# Shaping a minibinder against a Leptospira AraC family regulator

A histidine sits on a helix of this target, an AraC family transcriptional regulator from Leptospira, with leucines and an alanine to one side and arginines and a lysine to the other. That partly greasy, partly basic surface was the site for a helical minibinder of 68 residues.

Target sequence: MNLADHSFTNAIRRFCGNLLPQTLNLDKEDSFKDVPPPDPAQNEIYLKVLRNVDFENVEFRINEFLSKKGFKDEELRLLDFAAELGLSLHQASYYLNKNLKTTFTDFMNFNRLEEAKRLIFENGKKFNLLEICYASGFNSLATFHRACRKFAKCTPKELRFEIIERKNEIRSISGYKNEI

Starting binder: QSIFDRIENDEDNGDILWAMYDLEDKIKDSGFNDPAAKAKLRSLIEELAKKYGNPEEIKSEFRDVLDQ

Computed backbone of the complex, before any changes:
């Protein structure tokens, strides 16, 4: 099934466990800074920055962005993402930090990793991990490897093994022969 | 980039490539204070460079952790 829509992504997430990250460690902040979560003194500035934002429309546009797999654009910057949401740069950064509890870098790489998991689940070992990496929107093997370590707590090779093992386990429950 | 395609398509050499990224993480986690991991990483770079004839592309991928 070749669906890029929300329901197929959710089925993969059920097998792999997460819809969106709840808490994120920031690992590369110097070259592209997301705004940290505001302390109480910063909360007034945060509320002013987002005062006129239609959050339902932002959520709709995020779901549209995910449905069309906008994260596959390896050159997408926070400014481009903000434009997709109808937000300024500062509004997008504050929204990600406050409402989604994430940074732009982690938001993008988490969703790219979920796509990598989907591609592995659908294709098994048909494609090597380099092909999976770039098809998912990562711009380097190092970034792909680090996303696997950060979000899945394993290497890309271990991730693929776990996904294929889980797929074979499902087939065994349904009564079909084991496939490696 | 294309050399990494060739490396990953060879299953044995693909395993080496991912082990090199594990060594990179190990070196970074040690605050760049793991001479054994650095030496092993250099050894694996030389091993792949012999097979693919493009050592500078492979070396440049890991330069940040080796030049520390």
């Amino acid at each position: 099934m070749n669906l890029a829509d929300h329901s197929f992504t959710n089925a993969i997430r059920r097998f792999c466990g997460n819809l969106l990250p709840q808490t994120l460690n920031l690992d590369k902040e110097d070259s592209f800074k997301d705004v940290p979560p505001p302390d109480p003194a910063q909360n007034e500035i945060y509320l002013k920055v987002l005062r006129n934002v239609d959050f339902e429309n932002v959520e709709f546009r995020i779901n549209e962005f995910l449905s069309k797999k906008g994260f596959k654009d390896e050159e997408l910057r926070l400014l481009d993402f903000a434009a997709e949401l109808g937000l300024s740069l500062h509004q997008a950064s504050y929204y990600l930090n406050k409402n989604l509890k994430t940074t732009f870098t982690d938001f993008m790489n988490f969703n790219r990793l979920e796509e990598a998991k989907r591609l592995i689940f659908e294709n098994g070992k048909k494609f090597n991990l380099l092909e999976i990496c770039y098809a998912s929107g990562f711009n380097s093997l190092a970034t792909f490897h680090r996303a696997c370590r950060k979000f899945a707590k394993c290497t890309p090779k271990e991730l693929r093994f776990e996904i294929i093992e889980r797929k074979n386990e499902i087939r065994s429950i349904s009564g079909y022969k084991n496939e490696i | 980039q294309s050399i990494f395609d060739r490396i990953e398509n060879d299953e044995d050499n693909g395993d080496i490539l991912w082990a090199m990224y594990d060594l990179e993480d190990k070196i970074k986690d040690s605050g760049f204070n793991d001479p054994a991991a650095k030496a092993k990483l250099r050894s694996l770079i030389e091993e792949l460079a012999k097979k693919y004839g493009n050592p500078e592309e492979i070396k440049s991928e890991f330069r940040d952790v080796l030049d520390q």

All structures and binding outcomes here are computer predictions, not measurements. Each mutant was built on the best design so far, the parent sequence, and replaced it only by ranking better. Substitutions are always in the binder, and residues numbered above 100 always belong to the target.

## D22R

The first mutant reversed the charge of Asp22, in the binder's second helix. The starting design had no reliable docked position, so the aspartate had no assignable partners. The mutant ranked worse and was discarded. It did not dock convincingly either, leaving no contacts to interpret, though an added positive charge may be unwelcome at so basic a site.

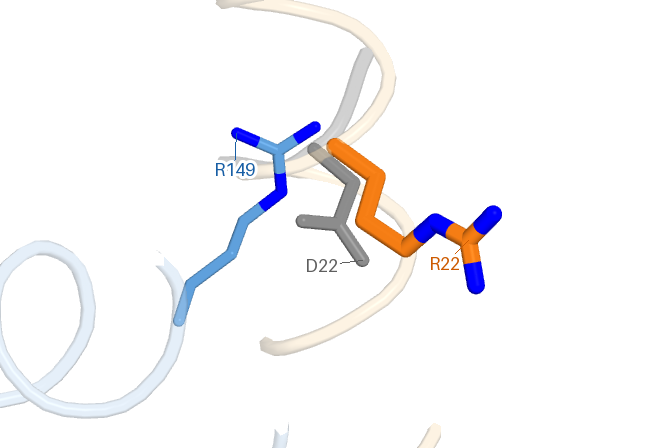
D22R near target Arg149, with the old binder overlaid on the new pose, the old side chain in gray, the new one in orange and target residues in blue. Dashes in these pictures mark polar contacts in a single prediction; the text goes by what most predictions agree on, which may be fewer bonds.

## E11D+N54D

Glu11 in helix 2 was shortened to aspartate, and Asn54 in a loop became aspartate too. Neither had known partners in the undocked start. The pair brought a predicted gain and became the parent sequence. The binder now had a defined pose, with Asp11 just brushing the target's Lys157 and Asp54 making no lasting contact. Extra negative charge may have suited the site, but the credit cannot be divided between the substitutions.

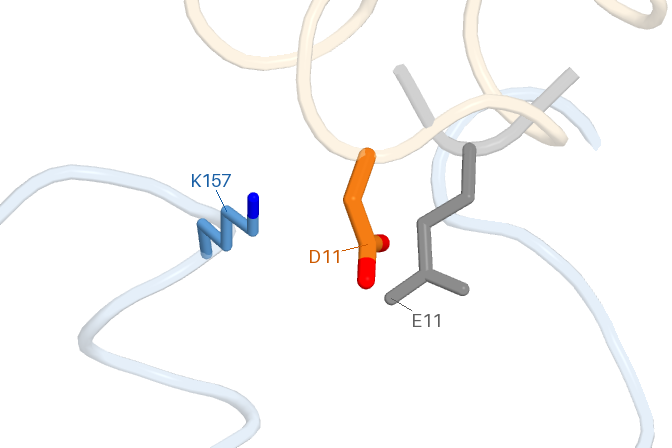
E11D beside target Lys157.

## E61I

Glu61, in helix 4, only grazed the target's Leu141 and Ala142 before it was changed to isoleucine. The predicted loss was large, and the mutant, which had no dependable pose, was dropped. Such faint contacts hardly explain that result. Losing a negative charge, or placing a β-branched residue in the helix, may have mattered more.

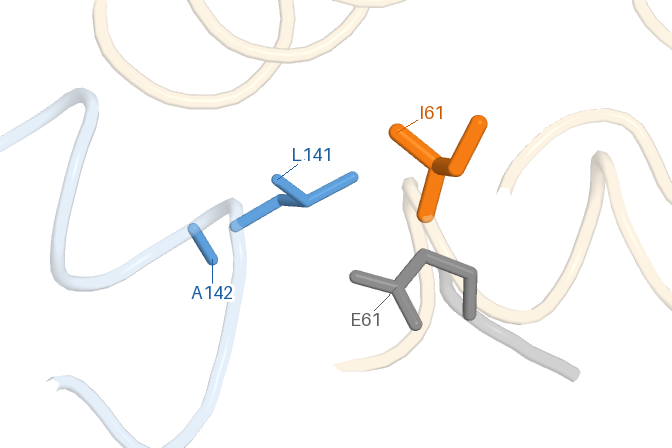
E61I overlaid on the parent's pose, near target Leu141 and Ala142.

## K26A

Lys26 in helix 2, which had no consistent contact with the target, was trimmed to alanine. The ranking was essentially unchanged, so the lysine stayed. Ala26 made no contact either, while elsewhere the binder's Glu8 picked up packing against Leu130 and Phe4 gave it up. Position 26 appeared to contribute little.

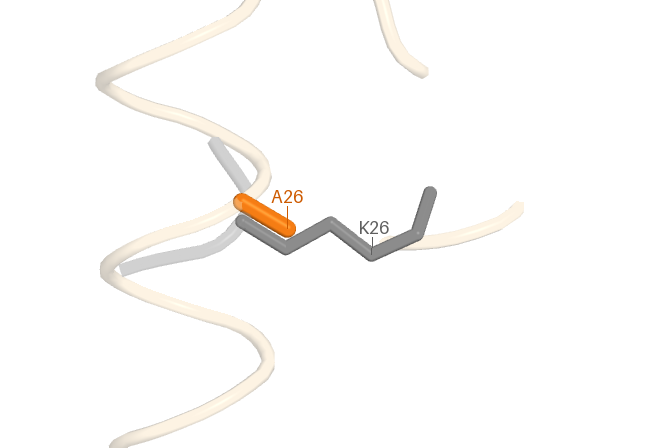
K26A, with no target residue close enough to be drawn.

## Y21R

Tyr21 in helix 2 lay against the target's Leu141, Ala142 and His145, and this mutant put arginine there. It ranked far worse and was rejected. No credible pose remained. A broad aromatic ring probably covered those nonpolar side chains and the histidine in a way that a flexible, charged arginine could not.

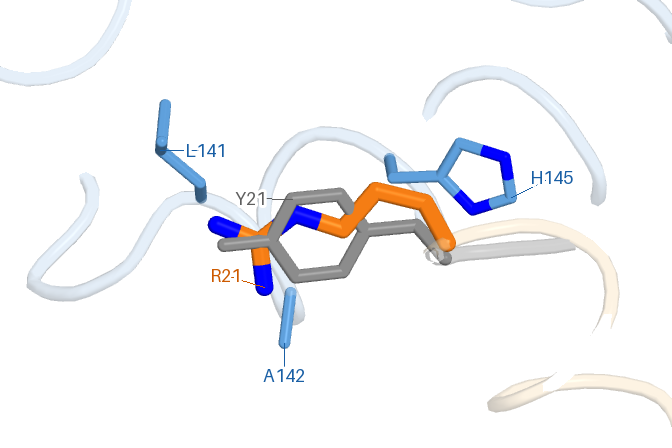
Y21R overlaid on the parent's pose, with target Leu141, Ala142 and His145.

## E8L

Glu8, in helix 1, rested on the target's Asn128 and Leu129 and was exchanged for leucine. The substitution was predicted to stabilize the complex and was carried forward. Leu8 packed against Leu130 and Leu141 instead, although Phe4 lost its contact with Leu130 and Asp25 its hydrogen bond to His145. Burying leucine against leucines, with no carboxylate to strip of water, likely outweighed those costs.

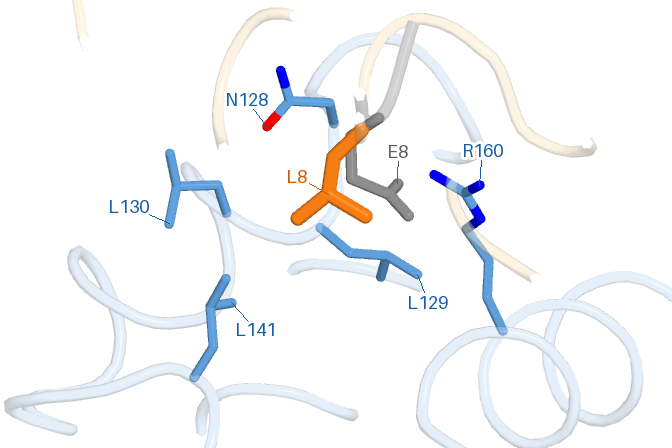
E8L among target Asn128, Leu129, Leu130 and Leu141.

## D11Q

By now the binder's Asp11 was packed against Lys157. Glutamine in its place produced a large predicted loss, and the aspartate was retained. The mutant could not be placed reliably on the target. Glutamine is both neutral and longer, and since the undocked start had glutamate here, a short side chain may matter as well as a charge complementary to the lysine.

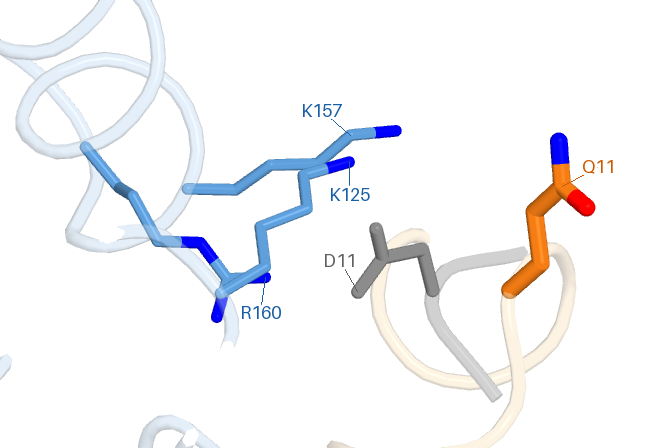
D11Q overlaid on the parent's pose, near target Lys125, Lys157 and Arg160.

## L8Y

Leu8, nestled against the target's Leu130 and Leu141, was enlarged to tyrosine. This was predicted to destabilize the complex severely, so leucine remained. There was no trustworthy pose to inspect. With leucine ahead of both glutamate and tyrosine, the spot seemed to prefer a wholly nonpolar side chain of moderate size.

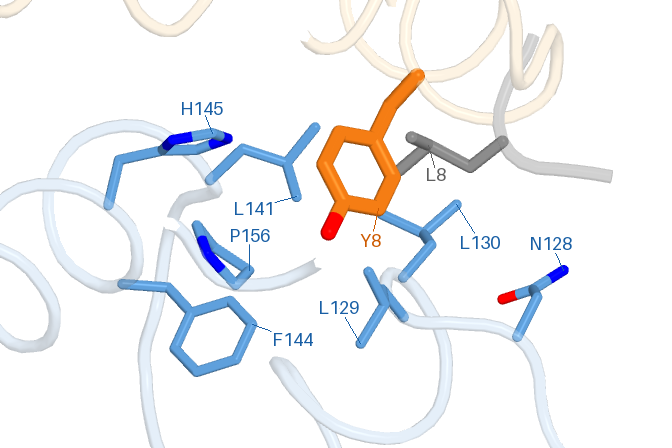
L8Y with target Leu129, Leu130, Leu141, Phe144 and His145 around it.

## V65A

Val65 in helix 4 had no persistent contact with the target and was reduced to alanine. The mutant ranked better and took over as the parent sequence. Ala65 did not engage the target either, but over in helix 2, Asp25 regained its hydrogen bond to His145 and Asp29 formed a salt bridge with Arg146. The effect was presumably indirect: alanine favors helices more than valine does and may have let the bundle settle differently.

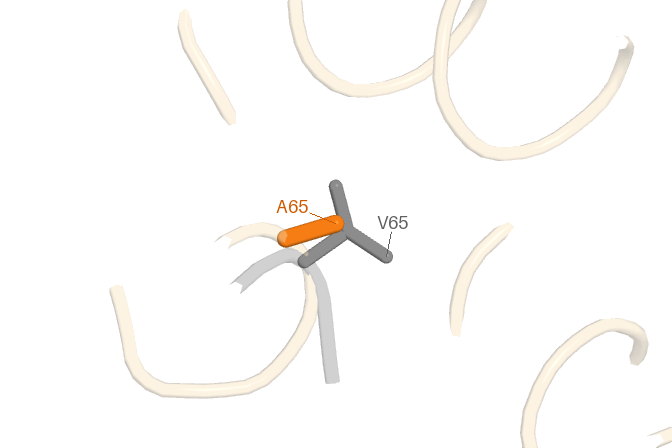
V65A, with no target residue near enough to be shown.

## D22A

In the docked parent sequence, Asp22 hydrogen-bonded to the target's His145 and formed a salt bridge with Arg149. Cutting it back to alanine ranked far worse, and the change was not kept. The binder no longer found a convincing position. Alanine can make neither interaction, and the earlier setback with arginine also fits a need for an acid at this position.

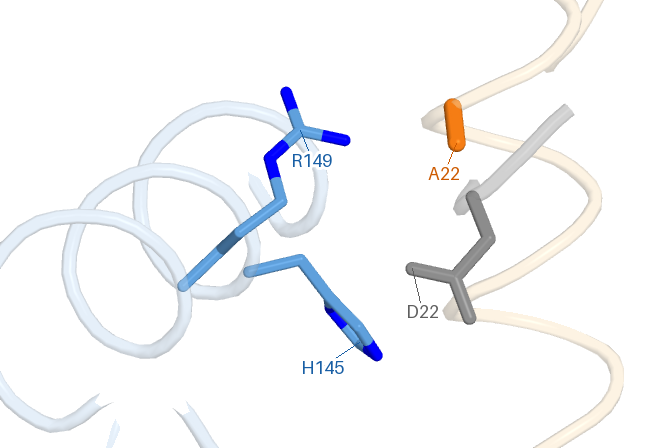
D22A next to target His145 and Arg149.

## Y21H+D25I

Two residues a turn apart in helix 2 changed together, Tyr21 to histidine and Asp25 to isoleucine. The tyrosine had covered Leu141, Ala142 and His145, while the aspartate had hydrogen-bonded to His145 and both packed and paired with Arg146. A large predicted loss ruled the mutant out. Its pose was indeterminate. The smaller, more polar ring may have packed less well, and isoleucine cannot form a salt bridge, but either or both could have been responsible.

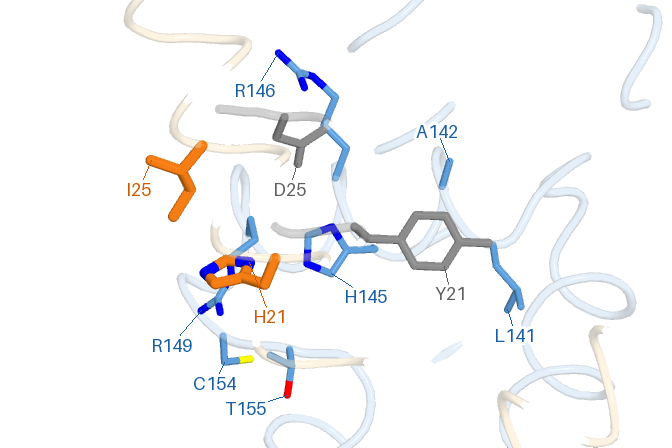
Y21H+D25I overlaid on the parent's pose, with target Leu141, Ala142, His145, Arg146 and Arg149.

## L17F+Y21D

Leu17 in helix 2, which barely reached the target's Leu141, became phenylalanine, while Tyr21, still on Leu141, Ala142 and His145, became aspartate. The combination ranked much worse and was set aside. The binder docked differently, with Phe17 against Ala142, His145 and Arg146, and Asp21 forming a salt bridge with Arg146 and leaning on Arg149. The new ring apparently took over part of the tyrosine's footing, but in a less favorable arrangement. Neither substitution was tested alone.

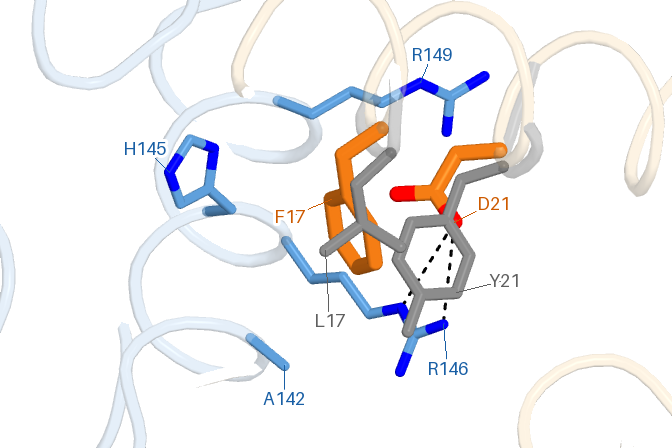
L17F+Y21D, with the old binder overlaid on the new pose, near target Ala142, His145, Arg146 and Arg149.

## G14E

Gly14 in helix 2 made no regular contact with the target, and this mutant gave it a glutamate side chain. The result was a predicted gain, and Glu14 joined the parent sequence. It lay along Lys157 and formed a salt bridge with Arg160, while Asp11 gained a salt bridge to Lys157. The long acid likely reached positive charge that had gone unmatched, and replacing glycine may also have steadied the helix.

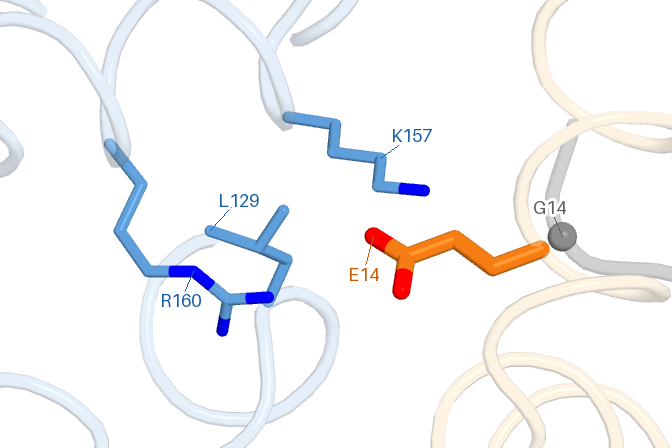
G14E with target Leu129, Lys157 and Arg160.

## D5S

Asp5 in helix 1, hydrogen-bonded to the target's Asn128, was replaced by serine. The mutant ranked about level with the parent sequence and was not adopted. Ser5 made a hydrogen bond to the same asparagine, suggesting that a small polar group is sufficient opposite this neutral partner.

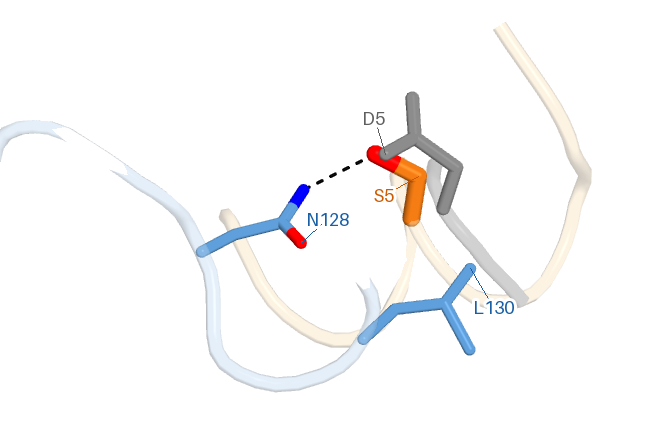
D5S near target Asn128 and Leu130.

## D5S+R63Q

The same serine substitution was paired with glutamine in place of Arg63 in helix 4. Asp5 had its hydrogen bond to Asn128, whereas Arg63 had no stable contact with the target. Together the changes were predicted to destabilize the complex greatly, and they were abandoned. The binder shifted to another pose, in which neither Ser5 nor Gln63 held on to the target. Because D5S alone had been neutral, suspicion fell on R63Q or on the combination.

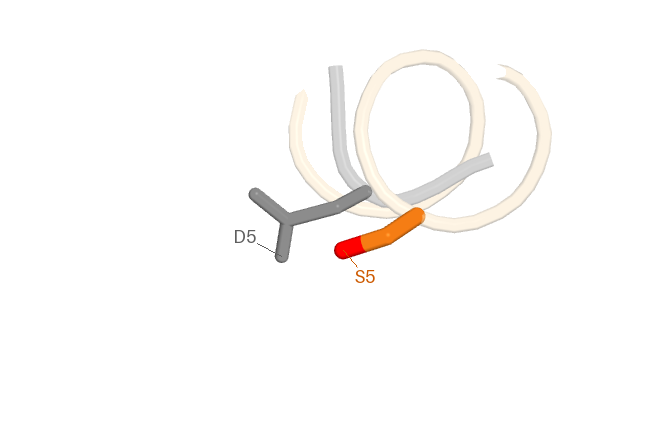
D5S in the D5S+R63Q mutant, with the old binder overlaid on the new pose and no target residue close enough to be drawn.

## D29E

Asp29 in helix 2 formed a salt bridge with the target's Arg146 and was lengthened to glutamate. The prediction hardly moved, and the parent sequence stood. Glu29 kept no consistent contact, so that bridge was probably dispensable, perhaps because Asp25 also paired with Arg146.

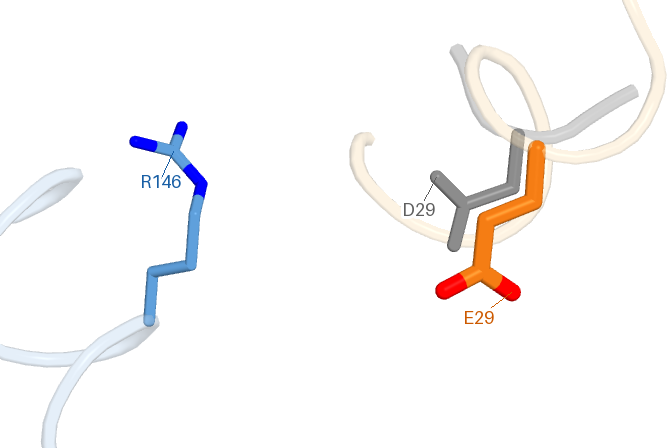
D29E near target Arg146.

## R63Q

Arg63, still without any lasting target contact, was changed to glutamine on its own. The mutant ranked far worse and was discarded. It had no well-defined pose, so this substitution sufficed for a large predicted loss without D5S. The interface contacts do not explain why. The arginine may help hold the binder's own helices together.

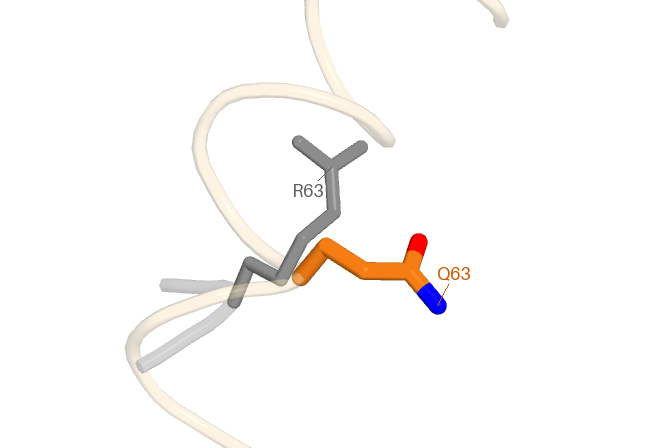
R63Q overlaid on the parent's pose, with no target residue near enough to be shown.

## What the target wants from a binder

The best design overall carried E8L, E11D, G14E, N54D and V65A. It ranked far better than the start, and its interface was predicted with confidence.

Final binder: QSIFDRILNDDDNEDILWAMYDLEDKIKDSGFNDPAAKAKLRSLIEELAKKYGDPEEIKSEFRDALDQ

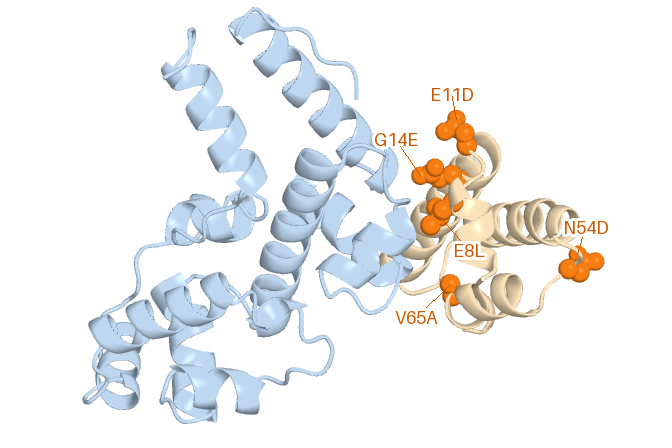
The final complex, with the target in pale blue, the binder in pale orange and side chains that differ from the start as orange spheres.

The predictions favored a nonpolar center supplied by the binder's first two helices. Leu8 met the target's Leu130 and Leu141, with Phe4 also on Leu141, and Tyr21 covered Leu141, Ala142 and His145. Trp18 lay across Leu129, His145, Thr155 and Pro156, although it was never varied. Position 8 did best with a medium-sized aliphatic side chain, and every mutant lacking the tyrosine at 21 ranked far worse.

Around that center, the predictions favored acids along helix 2. At one end, Asp11 and the untested Asp15 paired with Lys157, and Glu14 reached Arg160. Farther along, Asp22 and Asp25 hydrogen-bonded to His145 while pairing with Arg149 and Arg146, respectively. The edges appeared more forgiving: Asp5 and Asn9 hydrogen-bonded to Asn128, and serine served as well at 5, as did glutamate at 29 and alanine at 26.

The predictions argued against removing the acid at 11 or 22, placing a charge at 21, or putting a bulky, polar ring at 8. They also called for care in helix 4, where alanine was preferred to valine at 65, but replacing Glu61 with isoleucine or Arg63 with glutamine brought large predicted losses despite little or no contact with the target.